# Shaping a nanobody against a DUF2019 protein

The target is a DUF2019 domain-containing protein from the bacterial family Archangiaceae, and the sequence used here may be just one domain of it. The binding site is a mostly helical surface bordered by the C-terminal loop, with hydrophobic patches among charged and polar residues.

Target sequence: MKKARLKTLSTENLIEEFRTLSSEHIRAIREGPLGHANRKYETLVAIRGELRERGSEAKHQLLELLTAPDLGTRFWAASSILTFAPHAGERERAEQVLTELAQTQKNSLGFKASMVLEQWKAGTFNPP

Starting nanobody (VHH): EVQLVESGGGLVQPGGSLRLSCAASGFTFSDYWMSWVRQAPGKGLEWIGRINTGGSTLYNPSLKSLVTISRDNSKNTLYLQMNSLRAEDTATYYCARNGKGNPNKMYWGQGTTVTVSS

Modelled complex:
Amino acid sequence: MKKARLKTLSTENLIEEFRTLSSEHIRAIREGPLGHANRKYETLVAIRGELRERGSEAKHQLLELLTAPDLGTRFWAASSILTFAPHAGERERAEQVLTELAQTQKNSLGFKASMVLEQWKAGTFNPP
Amino acid sequence: EVQLVESGGGLVQPGGSLRLSCAASGFTFSDYWMSWVRQAPGKGLEWIGRINTGGSTLYNPSLKSLVTISRDNSKNTLYLQMNSLRAEDTATYYCARNGKGNPNKMYWGQGTTVTVSS
């Protein structure tokens, strides 16, 4: 999705696109083909970048996805919030979501959550 | 251009062992976490494990006793040692580079096929 098009979308529409695409990205990682996952990743990063530029209202809407029914959406929301300079409470919520995923999901999603947590605790987690 | 080329696959009998290699180019290999993933025919992707830049490994608990991941940074090569192979280990095995500080983005090789059969 082009950067210029993202700027024309409401925050609510960006959040809905993020929710949908995060589910699709994690499904692509789980089921294959592997080539589709990186395109979805690049679009999610672009949406997250636009949300970050929009400030605290966008962050608050993204925080609501931490309790989404879809676990891929929870993963993407939690790992993204860590990059939004979160306050301590927001950080703890995101960390808890990732911890629960790492502990309960015996698949690629749980493994990804554990890698994010490991890098975060080491101070080396630095996605775009 | 990032390239990951897996090799060492083939036909092996049950109970056998196999060592897969992944030759990396187009990036500073020693700076990146690396992973092995496999896909059995008709199944989803199964993560095998990762090795970080310091050589520390983390494995899928169900495979931990059967596999060993190692790396040789001087040869830009990632390895997967598999032992006591079973028919259910038949799969295409993929080498993957994790993003630097970014485990959500991965670059994948073309894969090498391992068939465990009498």
């Amino acid at each position: 999705m082009k950067k210029a098009r993202l700027k024309t979308l409401s925050t609510e529409n960006l959040i809905e696109e993020f929710r949908t695409l995060s589910s699709e990205h994690i499904r692509a990682i789980r089921e294959g083909p592997l080539g589709h996952a990186n395109r979805k990743y690049e679009t999610l990063v672009a949406i997250r970048g636009e949300l970050r530029e929009r400030g605290s209202e966008a962050k608050h809407q993204l925080l609501e996805l931490l309790t989404a029914p879809d676990l891929g959406t929870r993963f993407w929301a939690a790992s993204s919030i860590l990059t939004f300079a979160p306050h301590a409470g927001e950080r703890e919520r995101a960390e808890q979501v990732l911890t629960e995923l790492a502990q309960t999901q015996k698949n690629s999603l749980g493994f990804k959550a554990s890698m994010v947590l490991e890098q975060w605790k080491a101070g080396t987690f630095n996605p775009p | 251009e990032v390239q990951l080329v897996e090799s060492g696959g083939g036909l092996v009998q049950p109970g056998g062992s196999l060592r897969l290699s992944c030759a990396a180019s187009g990036f500073t290999f020693s700076d990146y976490w690396m992973s092995w993933v496999r896909q059995a025919p008709g199944k989803g992707l199964e993560w095998i494990g990762r090795i970080n830049t310091g050589g520390s490994t983390l494995y899928n608990p169900s495979l931990k006793s059967l596999v060993t991941i190692s790396r040789d940074n001087s040869k830009n090569t990632l390895y997967l040692q598999m032992n006591s192979l079973r028919a259910e280990d038949t799969a295409t095995y993929y080498c993957a580079r994790n993003g630097k500080g970014n485990p959500n983005k991965m670059y994948w090789g073309q894969g090498t096929t391992v068939t465990v059969s009498s």

The structures are computed, and every change in binding described here is a prediction rather than a measurement. Residues are numbered sequentially along each chain, not by an antibody scheme. Each trial makes a mutation in the running best, which is replaced only when the variant is predicted to bind better.

## The middle of CDR3

Trial 1 changes the binder's Pro103 to Phe. This CDR3 proline nestles against the target's Met115, Val116, Gln119 and Phe125, and its backbone hydrogen-bonds to Lys112. The variant is predicted to bind far worse. No reliable bound arrangement emerges, so the reason is a guess: phenylalanine may be too bulky here, and it gives up proline's restraint on the backbone.

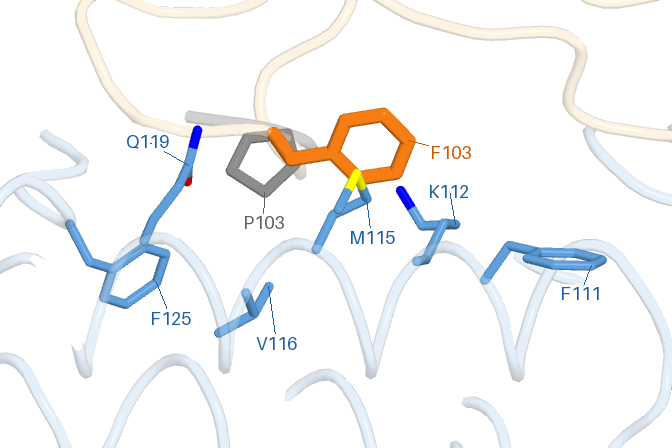
Pro103 to Phe, with the old side chain in gray, the new one in orange and target residues, including Met115, Val116, Gln119 and Phe125, in blue. Dashes in these pictures mark polar contacts in a single prediction; some don't hold up in repeat predictions, and the text doesn't count them.

Trial 2 changes the binder's Asn104 to Leu, where the asparagine rests on the target's Tyr41 and Phe75. With this mutation, the complex is expected to form about as readily as before. Leucine keeps both aromatic neighbors and also reaches the target's Trp76, but the extra contact brings no clear benefit, so Asn104 stays.

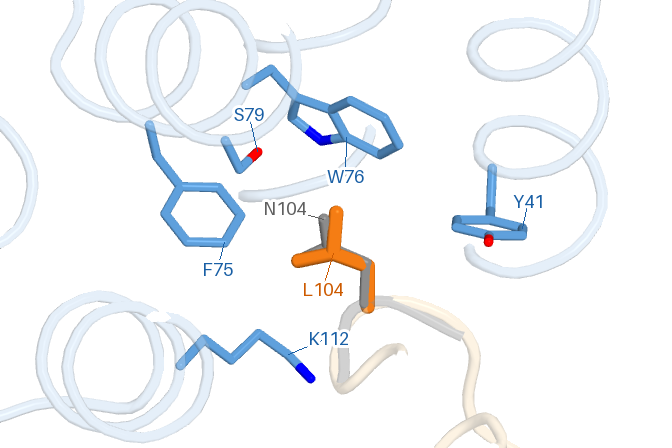
Asn104 to Leu, beside the target's Tyr41, Phe75 and Trp76.

Trial 3 examines Lys105 to Val. The binder's lysine lies against the target's Tyr41 and forms a salt bridge with Glu42. Predicted binding is diminished. The variant cannot be placed with confidence, though a short, uncharged valine would be unable to keep that salt bridge.

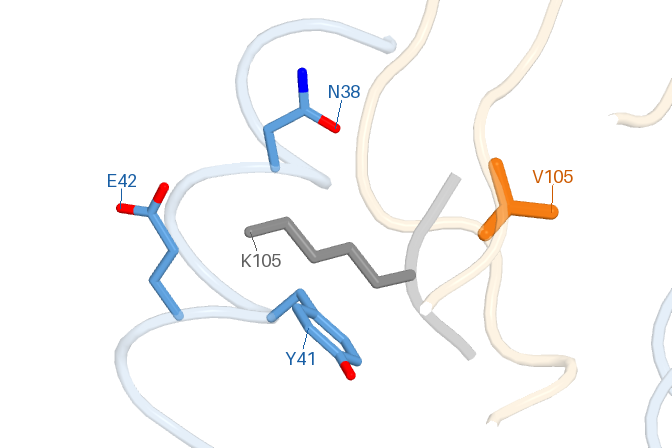
Lys105 to Val, with the target's Asn38, Tyr41 and Glu42.

Trial 4 changes Gly101 to Leu, at a point where the binder's backbone hydrogen-bonds to the backbone of the target's Asn126. Checked in silico, this looks like a large downgrade. There is no dependable model of the complex to explain why, but a bulky hydrophobic side chain may fit poorly where the chains run so close.

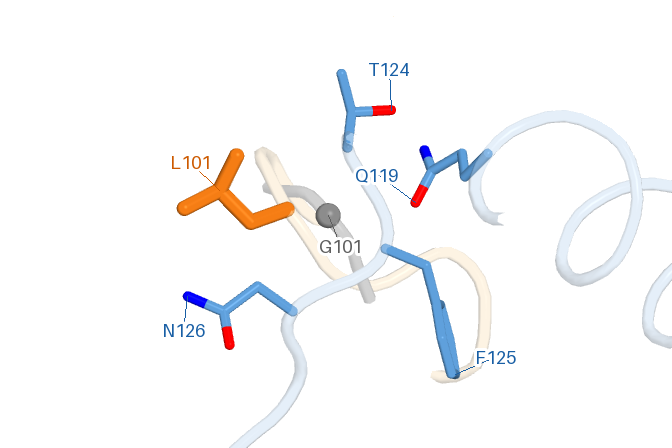
Gly101 to Leu, near the target's Thr124, Phe125 and Asn126.

Trial 5 changes Lys105 to Trp, again replacing the binder's partner for the target's Tyr41 and Glu42. The variant is predicted to bind worse. Tryptophan lies against the target's Tyr41, Phe75, Trp76 and Ser79, and the binder's Tyr107 now meets the target's Asn38, but the salt bridge is gone. The binder's Leu45, Asn104 and Met106 also lose their respective contacts with the target's Leu34, Tyr41 and Asn38. Together with the valine result, this suggests that hydrophobic contact is a poor substitute for the lysine's charge.

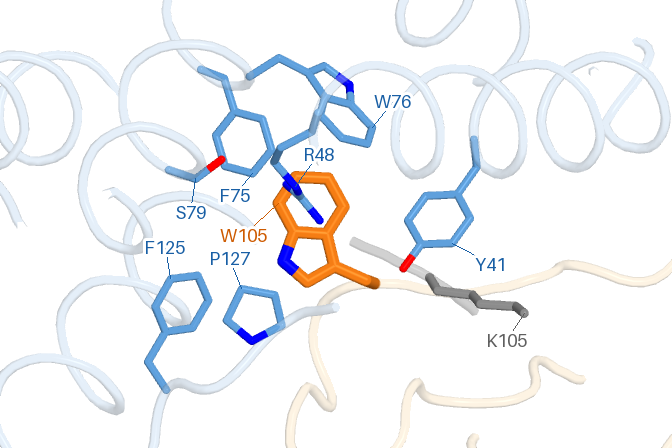
Lys105 to Trp, with the target's Tyr41, Phe75, Trp76 and Ser79.

## Where CDR2 meets a helix

Trial 6, still working from the starting design, changes Arg50 to Glu. The arginine stretches across the target's Phe111 and Met115 and forms a salt bridge with Glu118. With this mutation, the complex is expected to form far less readily. The modelled pose is too uncertain to read, but repulsion between the two glutamates is a plausible contributor.

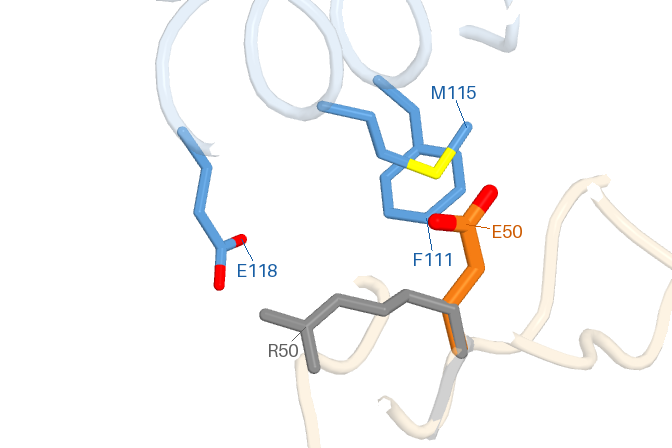
Arg50 to Glu, with the variant laid onto the earlier design's pose beside the target's Phe111, Met115 and Glu118.

Trial 7 examines Arg50 to Lys, another replacement for the arginine facing the target's Phe111, Met115 and Glu118. Predicted binding is greatly diminished, again without a trustworthy pose. Positive charge alone is apparently not enough. Both results fit a need for arginine's reach and its flat guanidinium group, which can lie on a surface while hydrogen-bonding to a carboxylate.

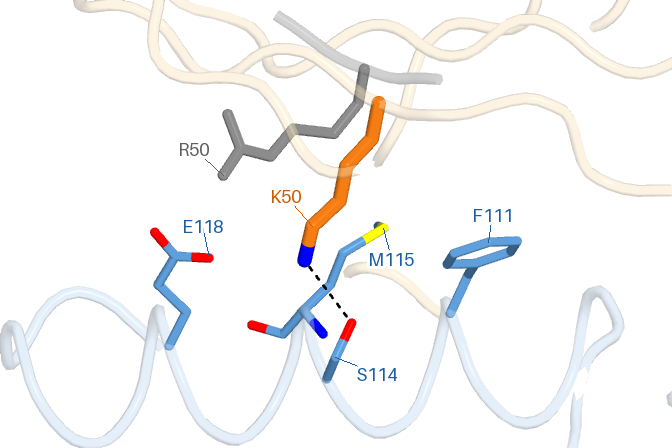
Arg50 to Lys, with the target's Phe111, Ser114, Met115 and Glu118.

## Along CDR3 and the rim of the site

Trial 8 changes the binder's Asn102 to Asp. The asparagine hydrogen-bonds to the target's Tyr41 and touches Pro127. In silico, this looks like an upgrade, and Asp102 joins the running best. Aspartate preserves both contacts and now also packs against Tyr41. Its carboxylate may accept a stronger hydrogen bond from the tyrosine, and the target's nearby Arg48 may favor a negative charge, although no salt bridge is seen.

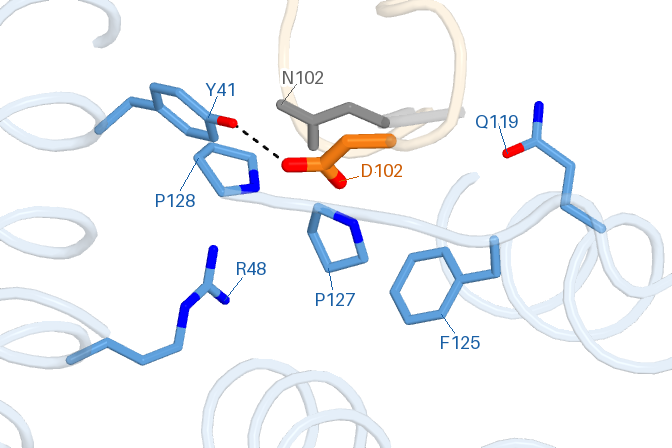
Asn102 to Asp, among the target's Tyr41, Arg48, Phe125 and Pro127.

Trial 9 changes Met106 to Gln. In the running best, this methionine only grazes the target's Asn38 and Lys112. The variant is predicted to bind about equally well, so Met106 stays. Glutamine gains a hydrogen bond to Lys112, which may do little more than repay the cost of taking both polar groups away from water.

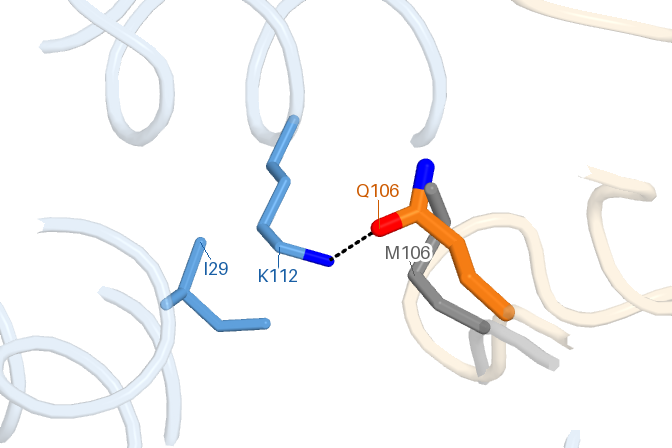
Met106 to Gln, with the target's Ile29 and Lys112.

Trial 10 changes Tyr59 to Trp in CDR2, where the tyrosine just brushes the target's Phe111. The complex is expected to form about as readily with either residue. Tryptophan finds no consistent contact with the target, suggesting that this position is peripheral, and the mutation is not kept.

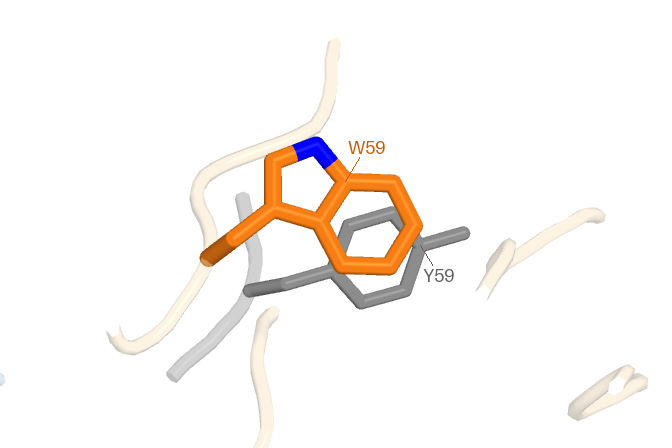
Tyr59 to Trp, with no target residue close enough to be drawn.

Trial 11 examines Asn98 to Asp, at a CDR3 position in glancing contact with the target's Met115. Computed binding is diminished. Aspartate settles against Met115, and the target's Lys112 gains a hydrogen bond to the backbone of the binder's Pro103 while losing one to the binder's Asn104. That exchange may be unfavorable, as may a charge beside a hydrophobic methionine. The same substitution thus has opposite predicted effects at positions 98 and 102, probably because their surroundings differ.

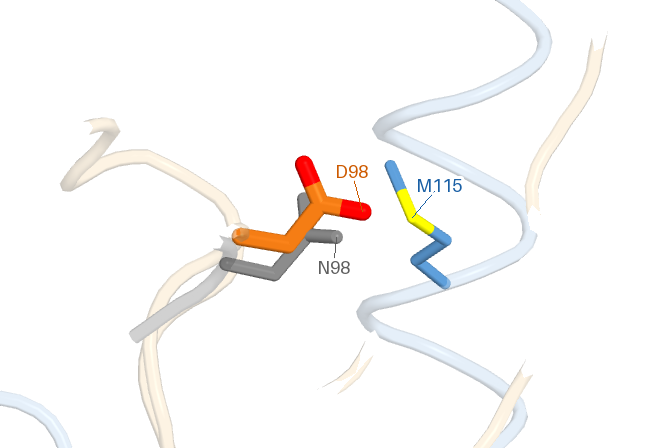
Asn98 to Asp, next to the target's Met115.

Trial 12 changes the binder's Gly101 to Thr, at the backbone hydrogen bond with the target's Asn126. The computed result looks like an upgrade, and Thr101 is carried forward with Asp102. Threonine retains the backbone pairing, adds a side-chain hydrogen bond to the backbone of Asn126 and rests against that residue. Its smaller size and its hydroxyl probably explain why it suits a position that leucine does not.

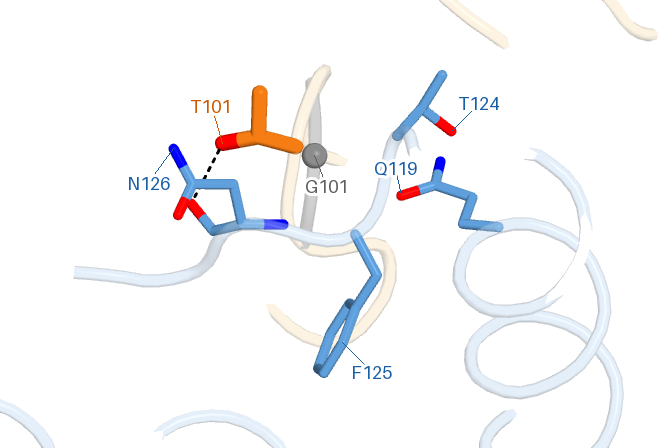
Gly101 to Thr, alongside the target's Thr124, Phe125 and Asn126.

Trial 13 changes Tyr107 to Ile, at a CDR3 position with no persistent target contact. The variant is predicted to bind better, and Ile107 joins the running best. Isoleucine has no persistent contact either, so the contacts do not explain the gain. An indirect effect on the loop's shape is one possibility.

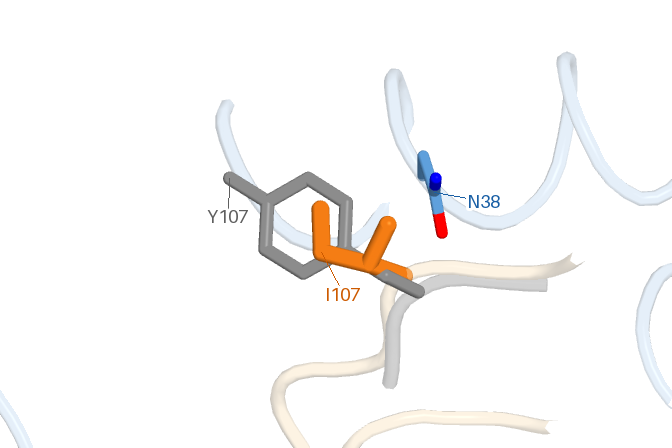
Tyr107 to Ile, with the target's Asn38.

## CDR1 and CDR3 around the target's last helix and tail

Trial 14 changes Trp33 to Asn. This CDR1 tryptophan covers the target's Met115, Glu118 and Gln119. With the mutation, the complex is expected to form far less readily. Asparagine keeps no stable hold on the target, and the binder's Trp47, Leu58 and Asp102 lose their respective contacts with the target's Ser108, Phe111 and Phe125. The broad indole ring probably both supplies contact surface and helps seat the rest of the nanobody.

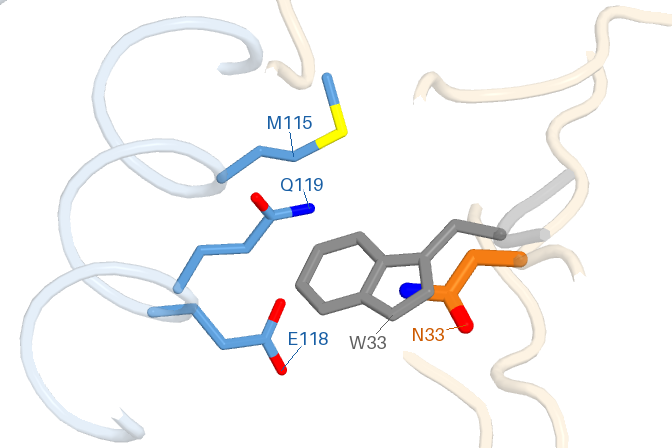
Trp33 to Asn, facing the target's Met115, Glu118 and Gln119.

Trial 15 examines Gly99 to Asp, where CDR3 skims the target's Gln119. Predicted binding is greatly diminished. Aspartate also only skims Gln119, and the binder's Asp102 loses contact with the target's Phe125, which seems too little to explain so large a drop. The loop may need glycine's flexibility here, or it may not tolerate another negative charge.

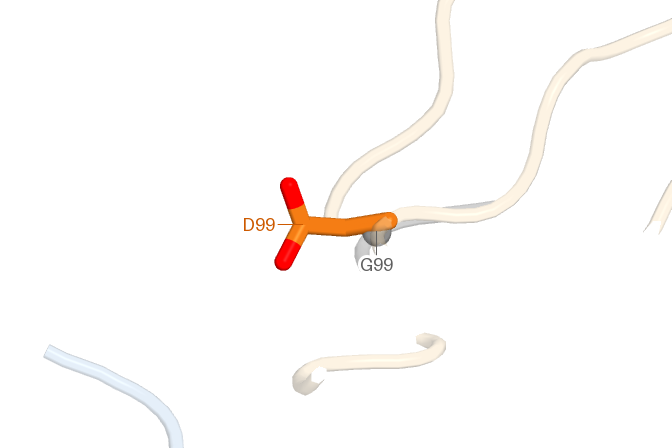
Gly99 to Asp, with no target residue near enough to appear.

Trial 16 changes the binder's Pro103 to Gln, replacing the ring that sits against the target's Met115, Val116, Gln119 and Phe125. In silico, this looks like a large downgrade. Glutamine still touches Met115 and Gln119 but loses Val116 and Phe125, and the binder's Trp47 parts from Met115. New hydrogen bonds to Gln119 from the binder's backbone at Gln103 and Lys100 do not compensate. Since both an aromatic and a polar replacement fare badly, proline's compact, rigid shape is probably what matters.

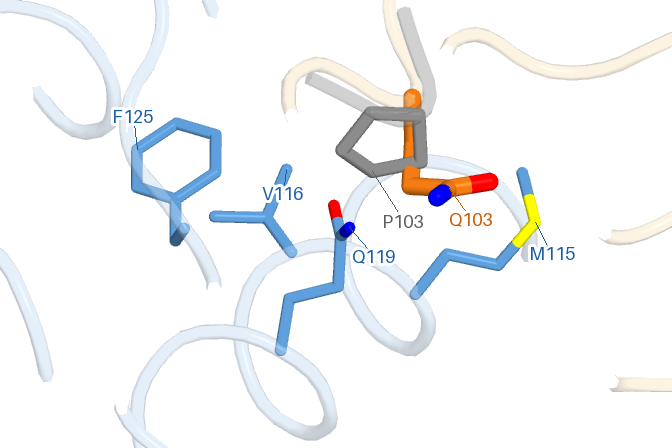
Pro103 to Gln, with the target's Met115, Val116, Gln119 and Phe125.

Trial 17 changes Thr101 to Gly, now with Ile107 present in the binder. The threonine touches the target's Asn126 and hydrogen-bonds to it through both backbone and side chain. The variant is predicted to bind worse, so Thr101 stays. Glycine keeps only the backbone pairing. The binder's Asp102 also loses the target's Phe125, while its Asn104 gains a hydrogen bond to the backbone of the target's Lys112. The reversal supports the idea that threonine's side chain contributes to the interface.

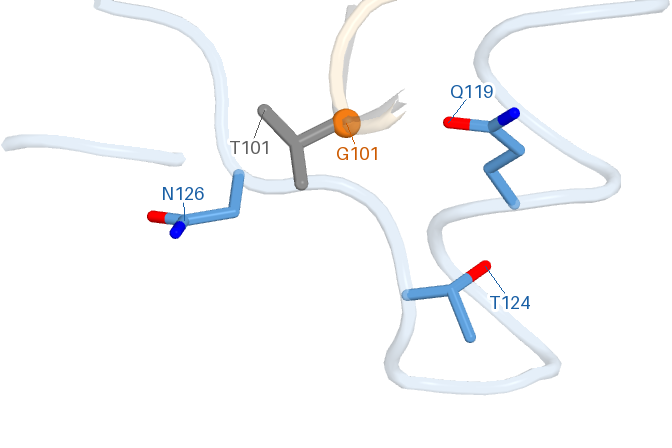
Thr101 to Gly, near the target's Gln119, Thr124 and Asn126.

## The whole interface

The best design overall combines Gly101 to Thr, Asn102 to Asp and Tyr107 to Ile, all in CDR3. It is predicted to bind far better than the starting nanobody, and its interface is modelled with confidence.

Final sequence: EVQLVESGGGLVQPGGSLRLSCAASGFTFSDYWMSWVRQAPGKGLEWIGRINTGGSTLYNPSLKSLVTISRDNSKNTLYLQMNSLRAEDTATYYCARNGKTDPNKMIWGQGTTVTVSS

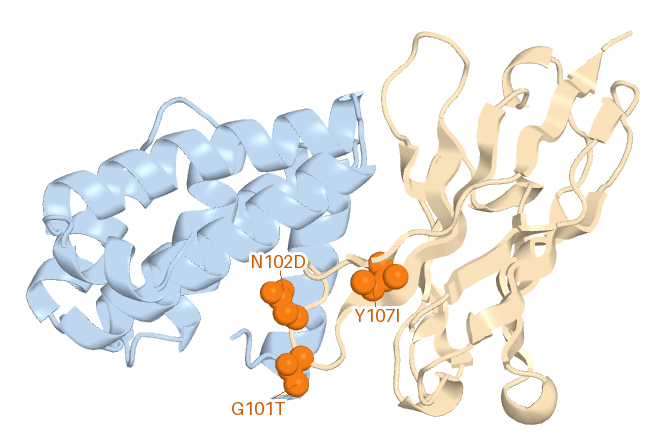
The whole final complex, with the target in pale blue, the binder in pale orange and the side chains that differ from the start as orange spheres.

Against the target's last helix, the predictions favor a broad aromatic ring at binder position 33, an arginine at 50 to pair with the target's Glu118, and a compact proline at 103. All three touch the target's Met115. The binder's Leu45, Trp47, Leu58, Tyr94 and Trp108 add hydrophobic contact around the target's Leu34 and Phe111, although no trial tests them.

Elsewhere in CDR3, the predictions favor polar side chains with specific partners on the target: threonine at 101 for the Asn126 backbone, aspartate at 102 for Tyr41 and lysine at 105 for Glu42. They also prefer isoleucine to tyrosine at 107, for no evident reason, and are indifferent to the replacements tried at 59, 104 and 106. They argue against aspartate at 98 or 99, a bulky hydrophobic residue at 101, shrinking Trp33, replacing Pro103, swapping Arg50 even for lysine, and trading the salt bridge of Lys105 for more hydrophobic contact.